The target is a bacterial sulfur carrier protein. Its binding site spans β-strands and neighbouring loops, mixing hydrophobic and charged side chains with exposed backbone.

Target sequence: MVIVKIEPEGQTVEYTKLNTVLQLLNKQGLHHTDTLVIRNGELLTQDEQIRQGDEIELRKVISVG

The starting design, a 91-residue helical minibinder, meets this site with its first two helices.

Starting sequence: SPNLSPAQRADVRLLRMLRRKTRARKRRTRRRIRAARNQPFMRRFLKMILRQVKNSLRLLRMQIVHVMGGAAAAEEAAEEEAEEADEDDDD

This is the structural model for those sequences.
């Protein structure tokens, strides 16, 4: 089970299995150019693998000007 | 109020830590690109990683400004952006 918290909405989504960060972004309709993907205090790039038990935060970044 | 809540301060600490780690990754990736000058496929892959790392730093800068607000946060973000613009890129 992979747990994904989506900000700023505050939603939590559970996935039975995810393979890569890119797959997760695609499933959420997000793009790496506008999203921070955080696991265990580190940012992930698109190519990185996701494993069972991972807790991931997706932060949608809004430009302030 | 100009002061951050305890939750906001913890968030800024996280974002600054992420920025520090990501800057370190940027430096390592640039070194790997220079070391791989005779390996065109490895260089292409590393340049893809570098592009994503640079984008992550841009997003972190925007988030820090968003959470902190104020001129000091914006000035910190502008200084980081200027430092990135001055770095050599091997395209």
């Amino acid at each position: 089970m992979v747990i994904v918290k989506i900000e700023p909405e505050g939603q939590t989504v559970e996935y039975t299995k995810l393979n890569t960060v890119l797959q997760l972004l695609n499933k959420q309709g997000l793009h790496h150019t506008d999203t921070l993907v955080i696991r265990n205090g580190e940012l992930l790039t698109q190519d990185e693998q996701i494993r069972q038990g991972d807790e991931i935060e997706l932060r949608k970044v809004i430009s302030v000007g | 109020s100009p002061n951050l809540s305890p939750a906001q301060r913890a968030d800024v600490r996280l974002l600054r830590m992420l920025r520090r780690k990501t800057r370190a990754r940027k430096r390592r990736t640039r070194r790997r690109i220079r070391a791989a000058r005779n390996q065109p496929f490895m260089r292409r892959f590393l340049k893809m990683i570098l592009r994503q790392v640079k984008n992550s730093l841009r997003l972190l800068r925007m988030q820090i400004v968003h959470v902190m607000g104020g001129a000091a946060a914006a000035e910190e973000a502008a200084e980081e952006e200027a430092e990135e613009a001055d770095e050599d890129d091997d395209d």

All structures and outcomes here are computed predictions, not measurements. Each trial mutates the parent sequence, the best design so far, which is replaced only when a variant improves on it. Residues belong to the binder unless marked as the target's.

## Trial 1

Q: Does Arg58→Glu/Leu59→Phe leave the target bound more firmly than the parent sequence does?

A: No, far less firmly, the prediction says. In helix 2, Glu58 loses arginine's hydrogen bond to the backbone of target Thr33. Leu59 lay against target Thr33 through Leu36 and Val61; the bulkier phenylalanine keeps only target Thr33 and Leu36, adding Leu43 as the binder shifts.

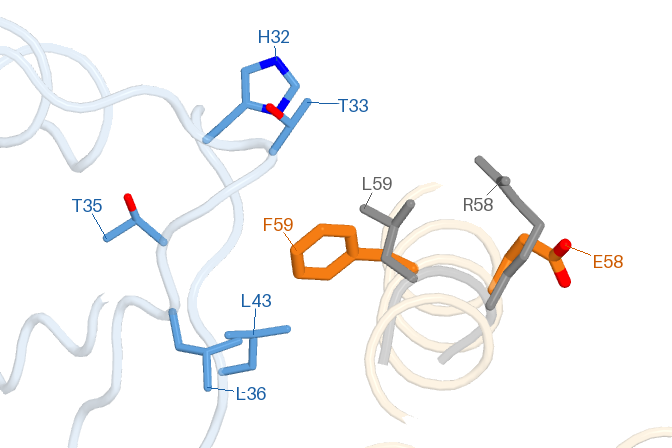
Arg58→Glu/Leu59→Phe near target Thr33 and Leu36, with the old binder laid onto the new pose, old side chains gray, new ones orange and target residues blue. Throughout, dashed lines are the polar contacts of just the one model drawn; some don't hold up in repeat predictions, and the text doesn't count them.

## Trial 2

Q: Can you determine whether binding rises after Leu14→Pro/Leu18→Gly/Lys21→Glu?

A: No rise: predicted binding falls steeply, and the binder cannot be placed reliably. Leu18 had covered target Ile38 and Gly41 through Leu43. Glycine has no side chain to do that, and both it and proline may destabilize helix 1.

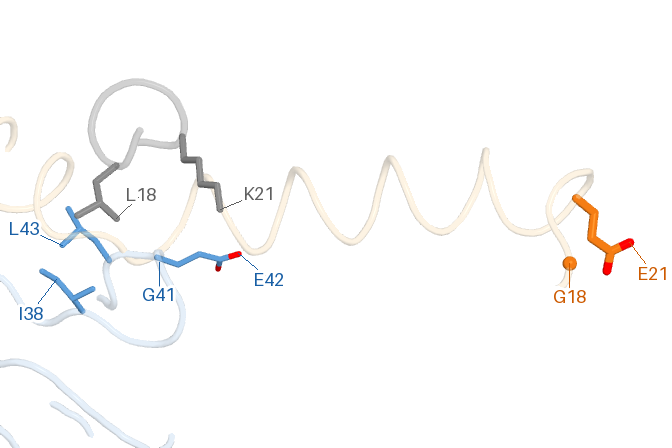
Leu18→Gly/Lys21→Glu laid onto the earlier pose, near target Ile38 and Glu42.

## Trial 3

Q: Would the Arg25→Asp/Gln52→Ala/Gln63→Met variant bind more tightly or more loosely?

A: Much more loosely, by prediction, with no dependable pose. Arg25 had formed a salt bridge with target Glu48, which aspartate would probably repel. Alanine also seems too short to replace Gln52 against target Thr45 and Gln46.

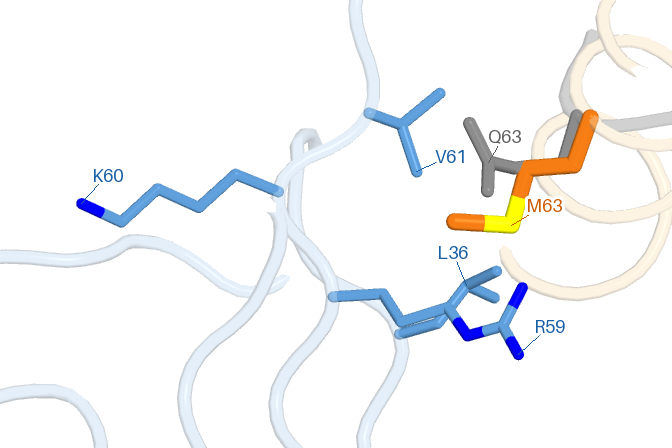
Gln63→Met laid onto the earlier pose, near target Arg59 and Val61.

## Trial 4

Q: Is the target held more firmly with Phe45→Gln/Leu59→Lys/Gln63→Met?

A: No, the modelled hold is less firm. Lys59 trades leucine's broad packing for hydrogen bonds to the backbone of target His32 and Thr35. The binder shifts, and Met63 spreads over much of leucine's former patch. Placing a charge on that partly hydrophobic surface may be costly.

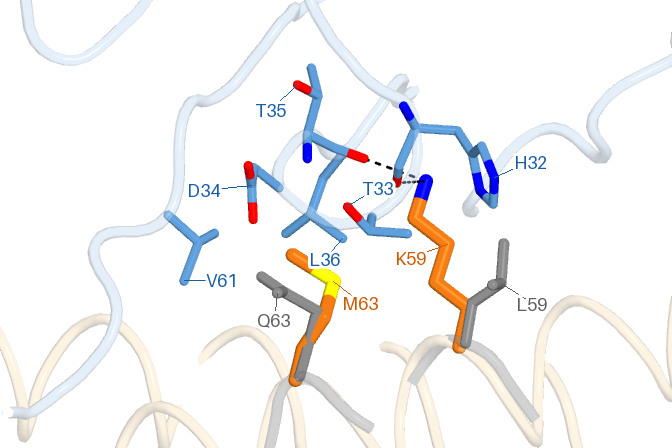
Leu59→Lys/Gln63→Met near target His32, Thr35 and Val61, with the old binder laid onto the new pose.

## Trial 5

Q: Does binding rise after Lys21→Glu/Phe45→Leu?

A: No, it is predicted to fall. Lys21 only grazed target Gly41 and Glu42, as Phe45 did target Asp47, and neither replacement keeps a steady contact. Such faint contacts explain little, though Glu21 may be repelled by this acidic loop.

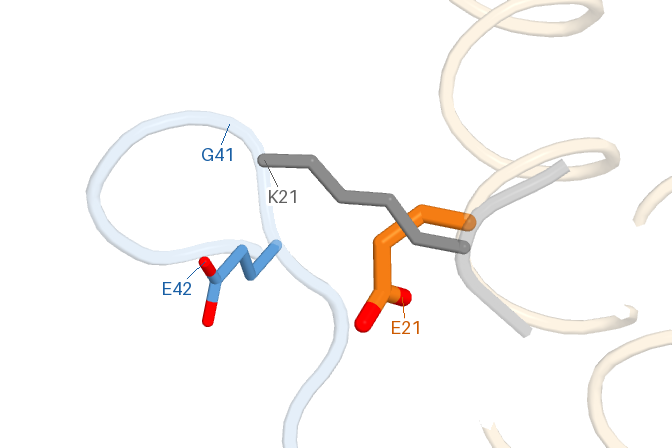
Lys21→Glu beside target Gly41 and Glu42.

## Trial 6

Q: Does the Gln52→Glu/Gln63→Glu variant bind more tightly or more loosely?

A: More tightly, according to the prediction, and it becomes the parent sequence. Glu52 keeps glutamine's packing and backbone hydrogen bond while adding another hydrogen bond to target Gln46. Glu63 leaves target Val61 for a salt bridge with target Arg59. Either helix 2 mutation could be responsible, as each adds a polar interaction with little change in size.

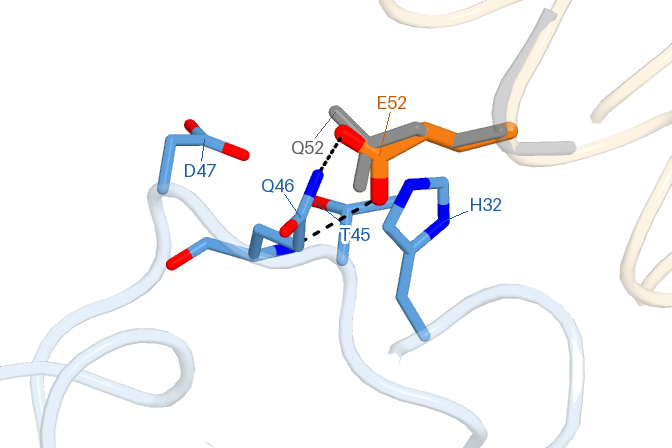
Gln52→Glu beside target His32, Thr45 and Gln46.

## Trial 7

Q: Would Leu14→Phe/Leu18→Glu leave the target more firmly bound?

A: No, the computed hold is far weaker. Phe14 reaches target Ile38 and Gly41, but Glu18 exchanges leucine's packing for a hydrogen bond to the backbone of target Leu43. That probably repays little of the lost hydrophobic contact. Glu52 also loses its bond to the backbone of target Gln46.

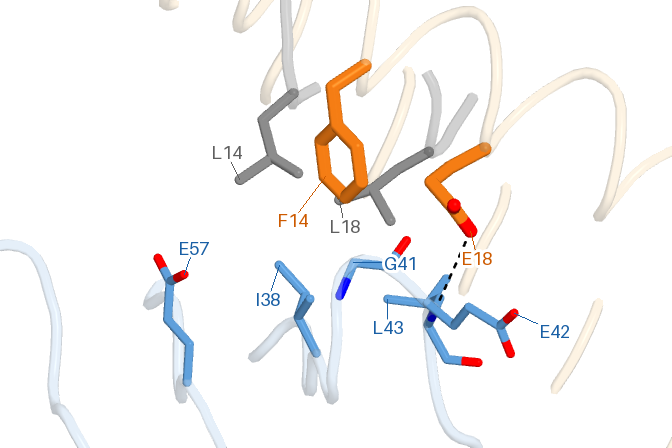
Leu14→Phe/Leu18→Glu beside target Ile38, Gly41 and Leu43.

## Trial 8

Q: Will binding rise with Met17→Ser/Arg25→His/Leu59→Asn?

A: No, it is expected to fall. Ser17 loses touch with target Gly41, and His25 gives up the salt bridge to target Glu48. Asn59 still meets target Leu36 and Val61 and bonds to the backbone of target Thr33, while Arg58 loses its own bond there.

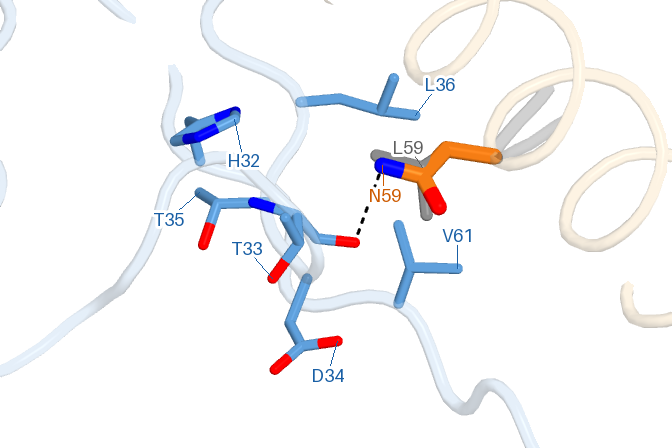
Leu59→Asn among target Thr33, Leu36 and Val61.

## Trial 9

Q: Is binding tighter or looser with Asp11→Glu/Glu52→Ser/Arg58→Asn?

A: Far looser, as modelled. Glu11 keeps the salt bridge to target Arg59 and adds packing. However, Ser52 loses the hydrogen bonds to target Gln46, and Asn58 the one to target Thr33. Both replacements are probably too short to span those gaps.

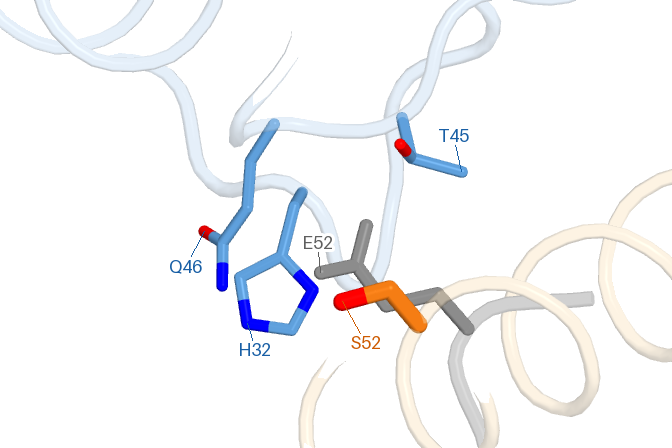
Glu52→Ser beside target Thr45 and Gln46.

## Trial 10

Q: Does Thr22→Leu/Arg25→Glu make binding rise?

A: No, computed binding drops sharply. Leu22 settles against target Leu43, but the salt bridge from position 25 disappears, as does Glu52's bond to the backbone of target Gln46. Putting a negative charge near target Glu48 likely outweighs the added packing.

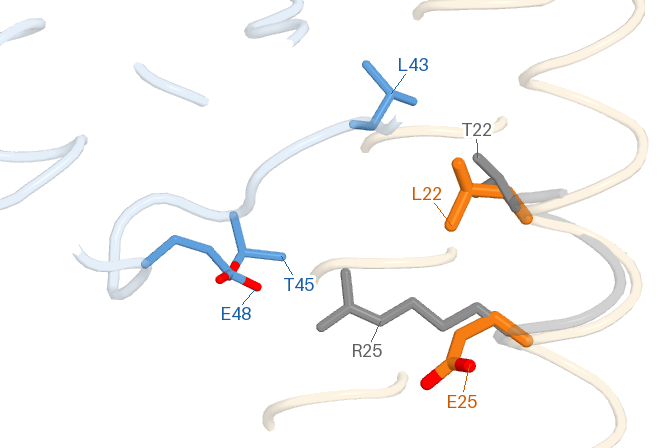
Thr22→Leu/Arg25→Glu beside target Leu43, Thr45 and Glu48.

## Trial 11

Q: Does Glu52→Thr/Glu63→Phe give a firmer hold on the target?

A: No, a much weaker one is predicted, and the binder's placement is uncertain. Phenylalanine cannot form Glu63's salt bridge with target Arg59, and threonine, short and less suited to helices, may not reach target Gln46.

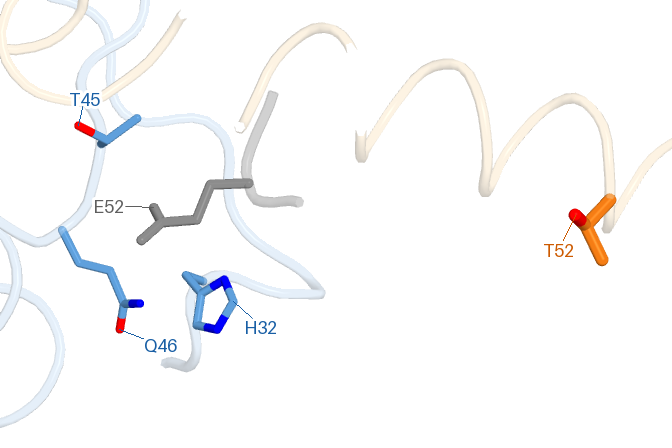
Glu52→Thr laid onto the earlier pose, near target Thr45 and Gln46.

## Trial 12

Q: Should we expect binding to rise after Ile49→Leu/Glu52→Ile?

A: No, predicted binding falls. Leu49 loses a glancing contact with target Thr45 and Asp47. Ile52 still rests on target Thr45, but its nonpolar side chain cannot hydrogen-bond to target Gln46, plausibly the greater loss.

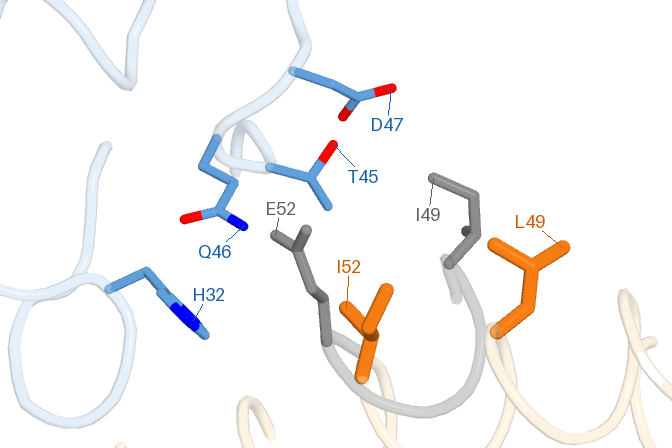
Ile49→Leu/Glu52→Ile beside target Thr45, Gln46 and Asp47.

## Trial 13

Q: Would the Asp11→Glu/Ser56→Asn/Glu83→Gln variant bind more tightly or more loosely?

A: More tightly, as computed, so it becomes the parent sequence. The longer Glu11 lies against target Arg59 while preserving the salt bridge, and Asn56 packs against target Leu43, which serine only brushed. Gln83, in helix 3, makes no steady contact. Extra reach at positions 11 and 56 may help, though no mutation is tested alone.

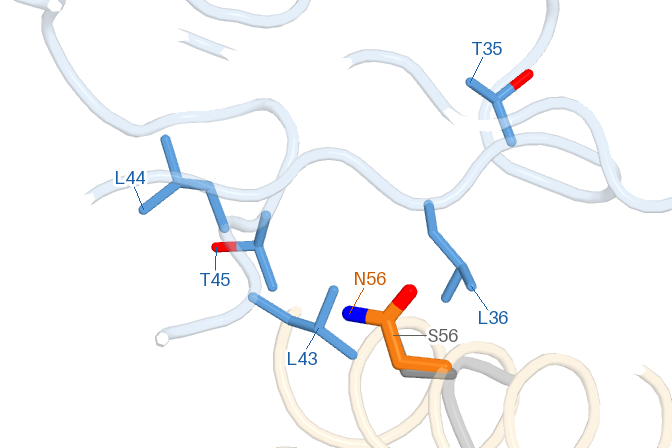
Ser56→Asn beside target Leu36 and Leu43.

## Trial 14

Q: Is the target bound more firmly after Lys21→Arg/Ile49→Val/Asn56→Leu?

A: No, less firmly in the model. Arg21 preserves the parent sequence's hydrogen bond to the backbone of target Gly41, and Leu56 still meets target Leu43. The smaller Val49 and the unchanged Phe45 both lose contact with target Asp47, which may explain the decline.

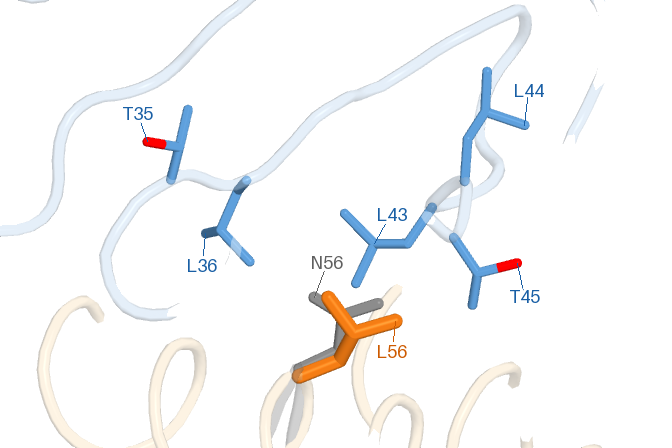
Asn56→Leu beside target Leu36 and Leu43.

## Trial 15

Q: Does binding rise after Lys21→Arg/Arg25→Lys/Arg58→His?

A: No, it is predicted to fall a long way, with no trustworthy pose. Arg25 had both hydrogen-bonded to target Thr45 and paired with target Glu48. Lysine keeps the charge but perhaps cannot serve both partners, and His58 may fall short of target Thr33.

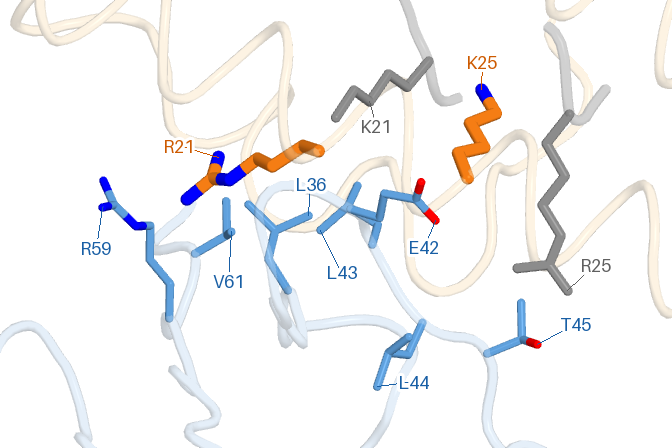
Lys21→Arg/Arg25→Lys laid onto the earlier pose, near target Glu42 and Thr45.

## Trial 16

Q: Does Leu18→Gln/Arg58→Gln/Leu60→Val tighten or loosen binding?

A: It greatly loosens predicted binding, leaving the new contacts unclear. Leu18 and Leu60 had together covered target Leu36, Ile38 and Leu43. Making one polar and the other smaller probably spoils that hydrophobic fit, while Arg58's hydrogen bond is also at risk.

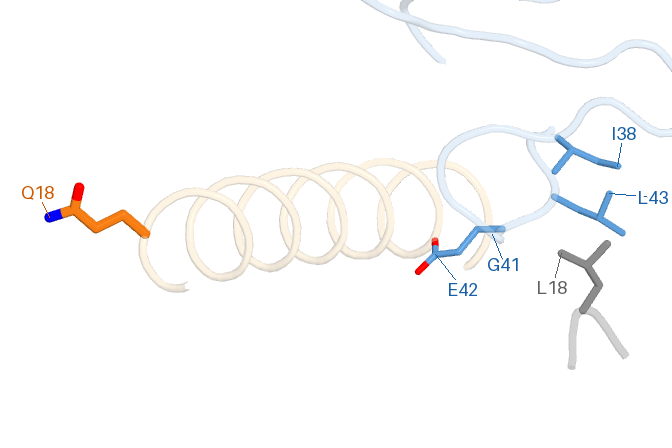
Leu18→Gln laid onto the earlier pose, near target Ile38 and Leu43.

## Trial 17

Q: Will Leu18→Lys/Arg25→Asn/Arg58→Leu leave the target more firmly held?

A: No, far less firmly by prediction, and no reliable complex emerges. Judging from the parent sequence, Lys18 brings charge to a hydrophobic patch, Asn25 cannot form a salt bridge with target Glu48, and Leu58's side chain offers target Thr33 no hydrogen bond.

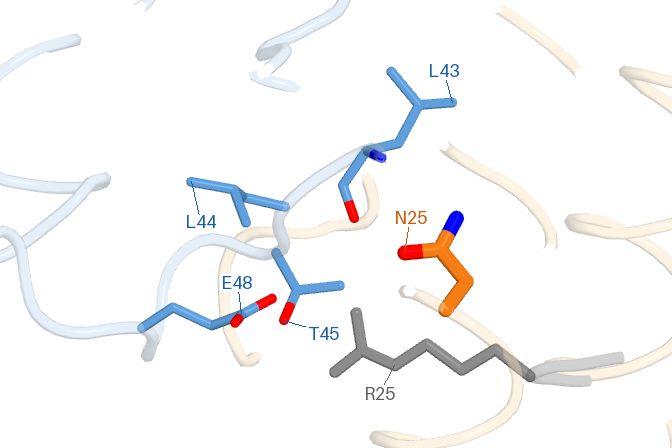
Arg25→Asn laid onto the earlier pose, near target Thr45 and Glu48.

## Trial 18

Q: Does binding rise with Glu11→Leu/Glu52→Gln/Asn56→Ser?

A: No, modelled binding stays about flat, and the parent sequence is kept. Leu11 touches target Arg59 without a salt bridge, Gln52 retains the backbone hydrogen bond to target Gln46 but not the other, and Ser56 only skims target Leu43. The contacts do not explain why these losses cost so little.

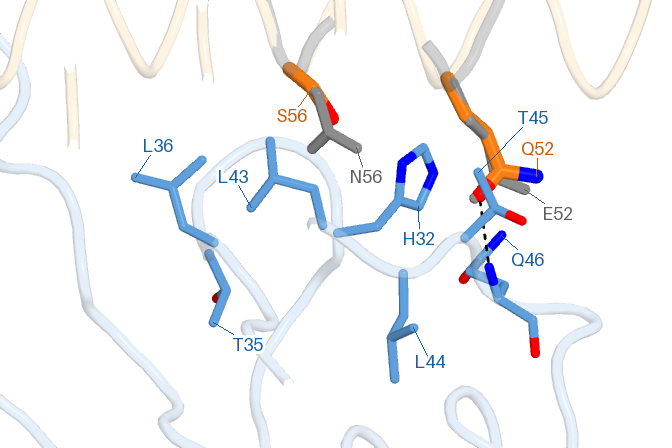
Glu52→Gln/Asn56→Ser beside target Leu43, Thr45 and Gln46.

## Trial 19

Q: Does the Leu14→Phe/His66→Lys variant bind more tightly or more loosely?

A: Neither; it is predicted to bind about as well, so the parent sequence stays. Phe14 gains packing against target Ile38 and Arg59, while Lys66 hardly reaches the target. Glu63 loses its salt bridge to target Arg59, so gain and loss may cancel.

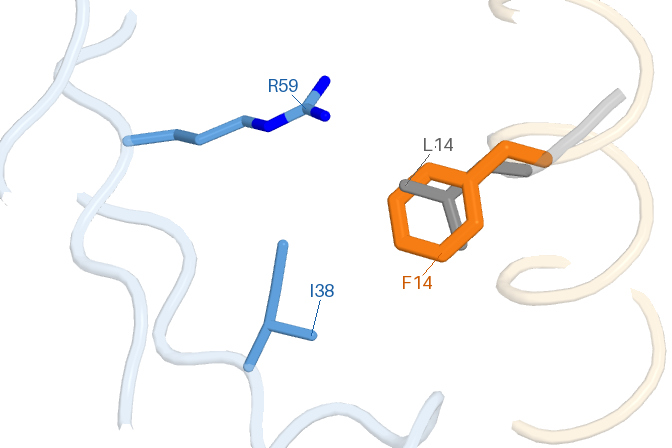
Leu14→Phe beside target Ile38 and Arg59.

## The resulting design

The best design comes from trial 13 and carries Asp11→Glu/Gln52→Glu/Ser56→Asn/Gln63→Glu/Glu83→Gln. Its interface is confidently modelled, and its predicted binding is far better than the starting design's.

Final sequence: SPNLSPAQRAEVRLLRMLRRKTRARKRRTRRRIRAARNQPFMRRFLKMILREVKNNLRLLRMEIVHVMGGAAAAEEAAEEEAQEADEDDDD

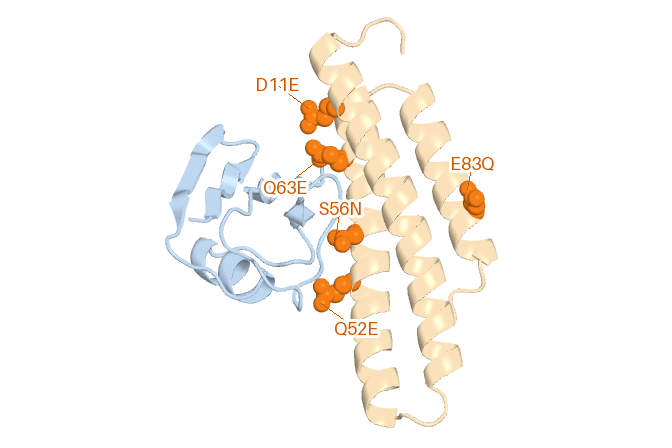
The final complex, with the target pale blue, the binder pale orange and side chains that differ from the start as orange spheres.

## What this target wants

Because mutations come in groups, preferences at single positions are inferences. The predictions favor a hydrophobic centre, with leucines at binder positions 18, 59 and 60 covering target Leu36, Ile38, Leu43 and Val61.

Around it, they favor long polar side chains: Arg25 for target Thr45 and Glu48, Arg58 for the backbone of target Thr33, and glutamate or glutamine at 52 for target Gln46. Glu11 and Glu63 complement target Arg59, and Asn56 adds packing, although variants lacking one salt bridge or that packing can fare about as well.

The predictions argue against making the central leucines polar or charged, enlarging Leu59, shortening residues 25, 52 or 58, placing acids opposite target Glu42 or Glu48, and putting proline or glycine within helix 1.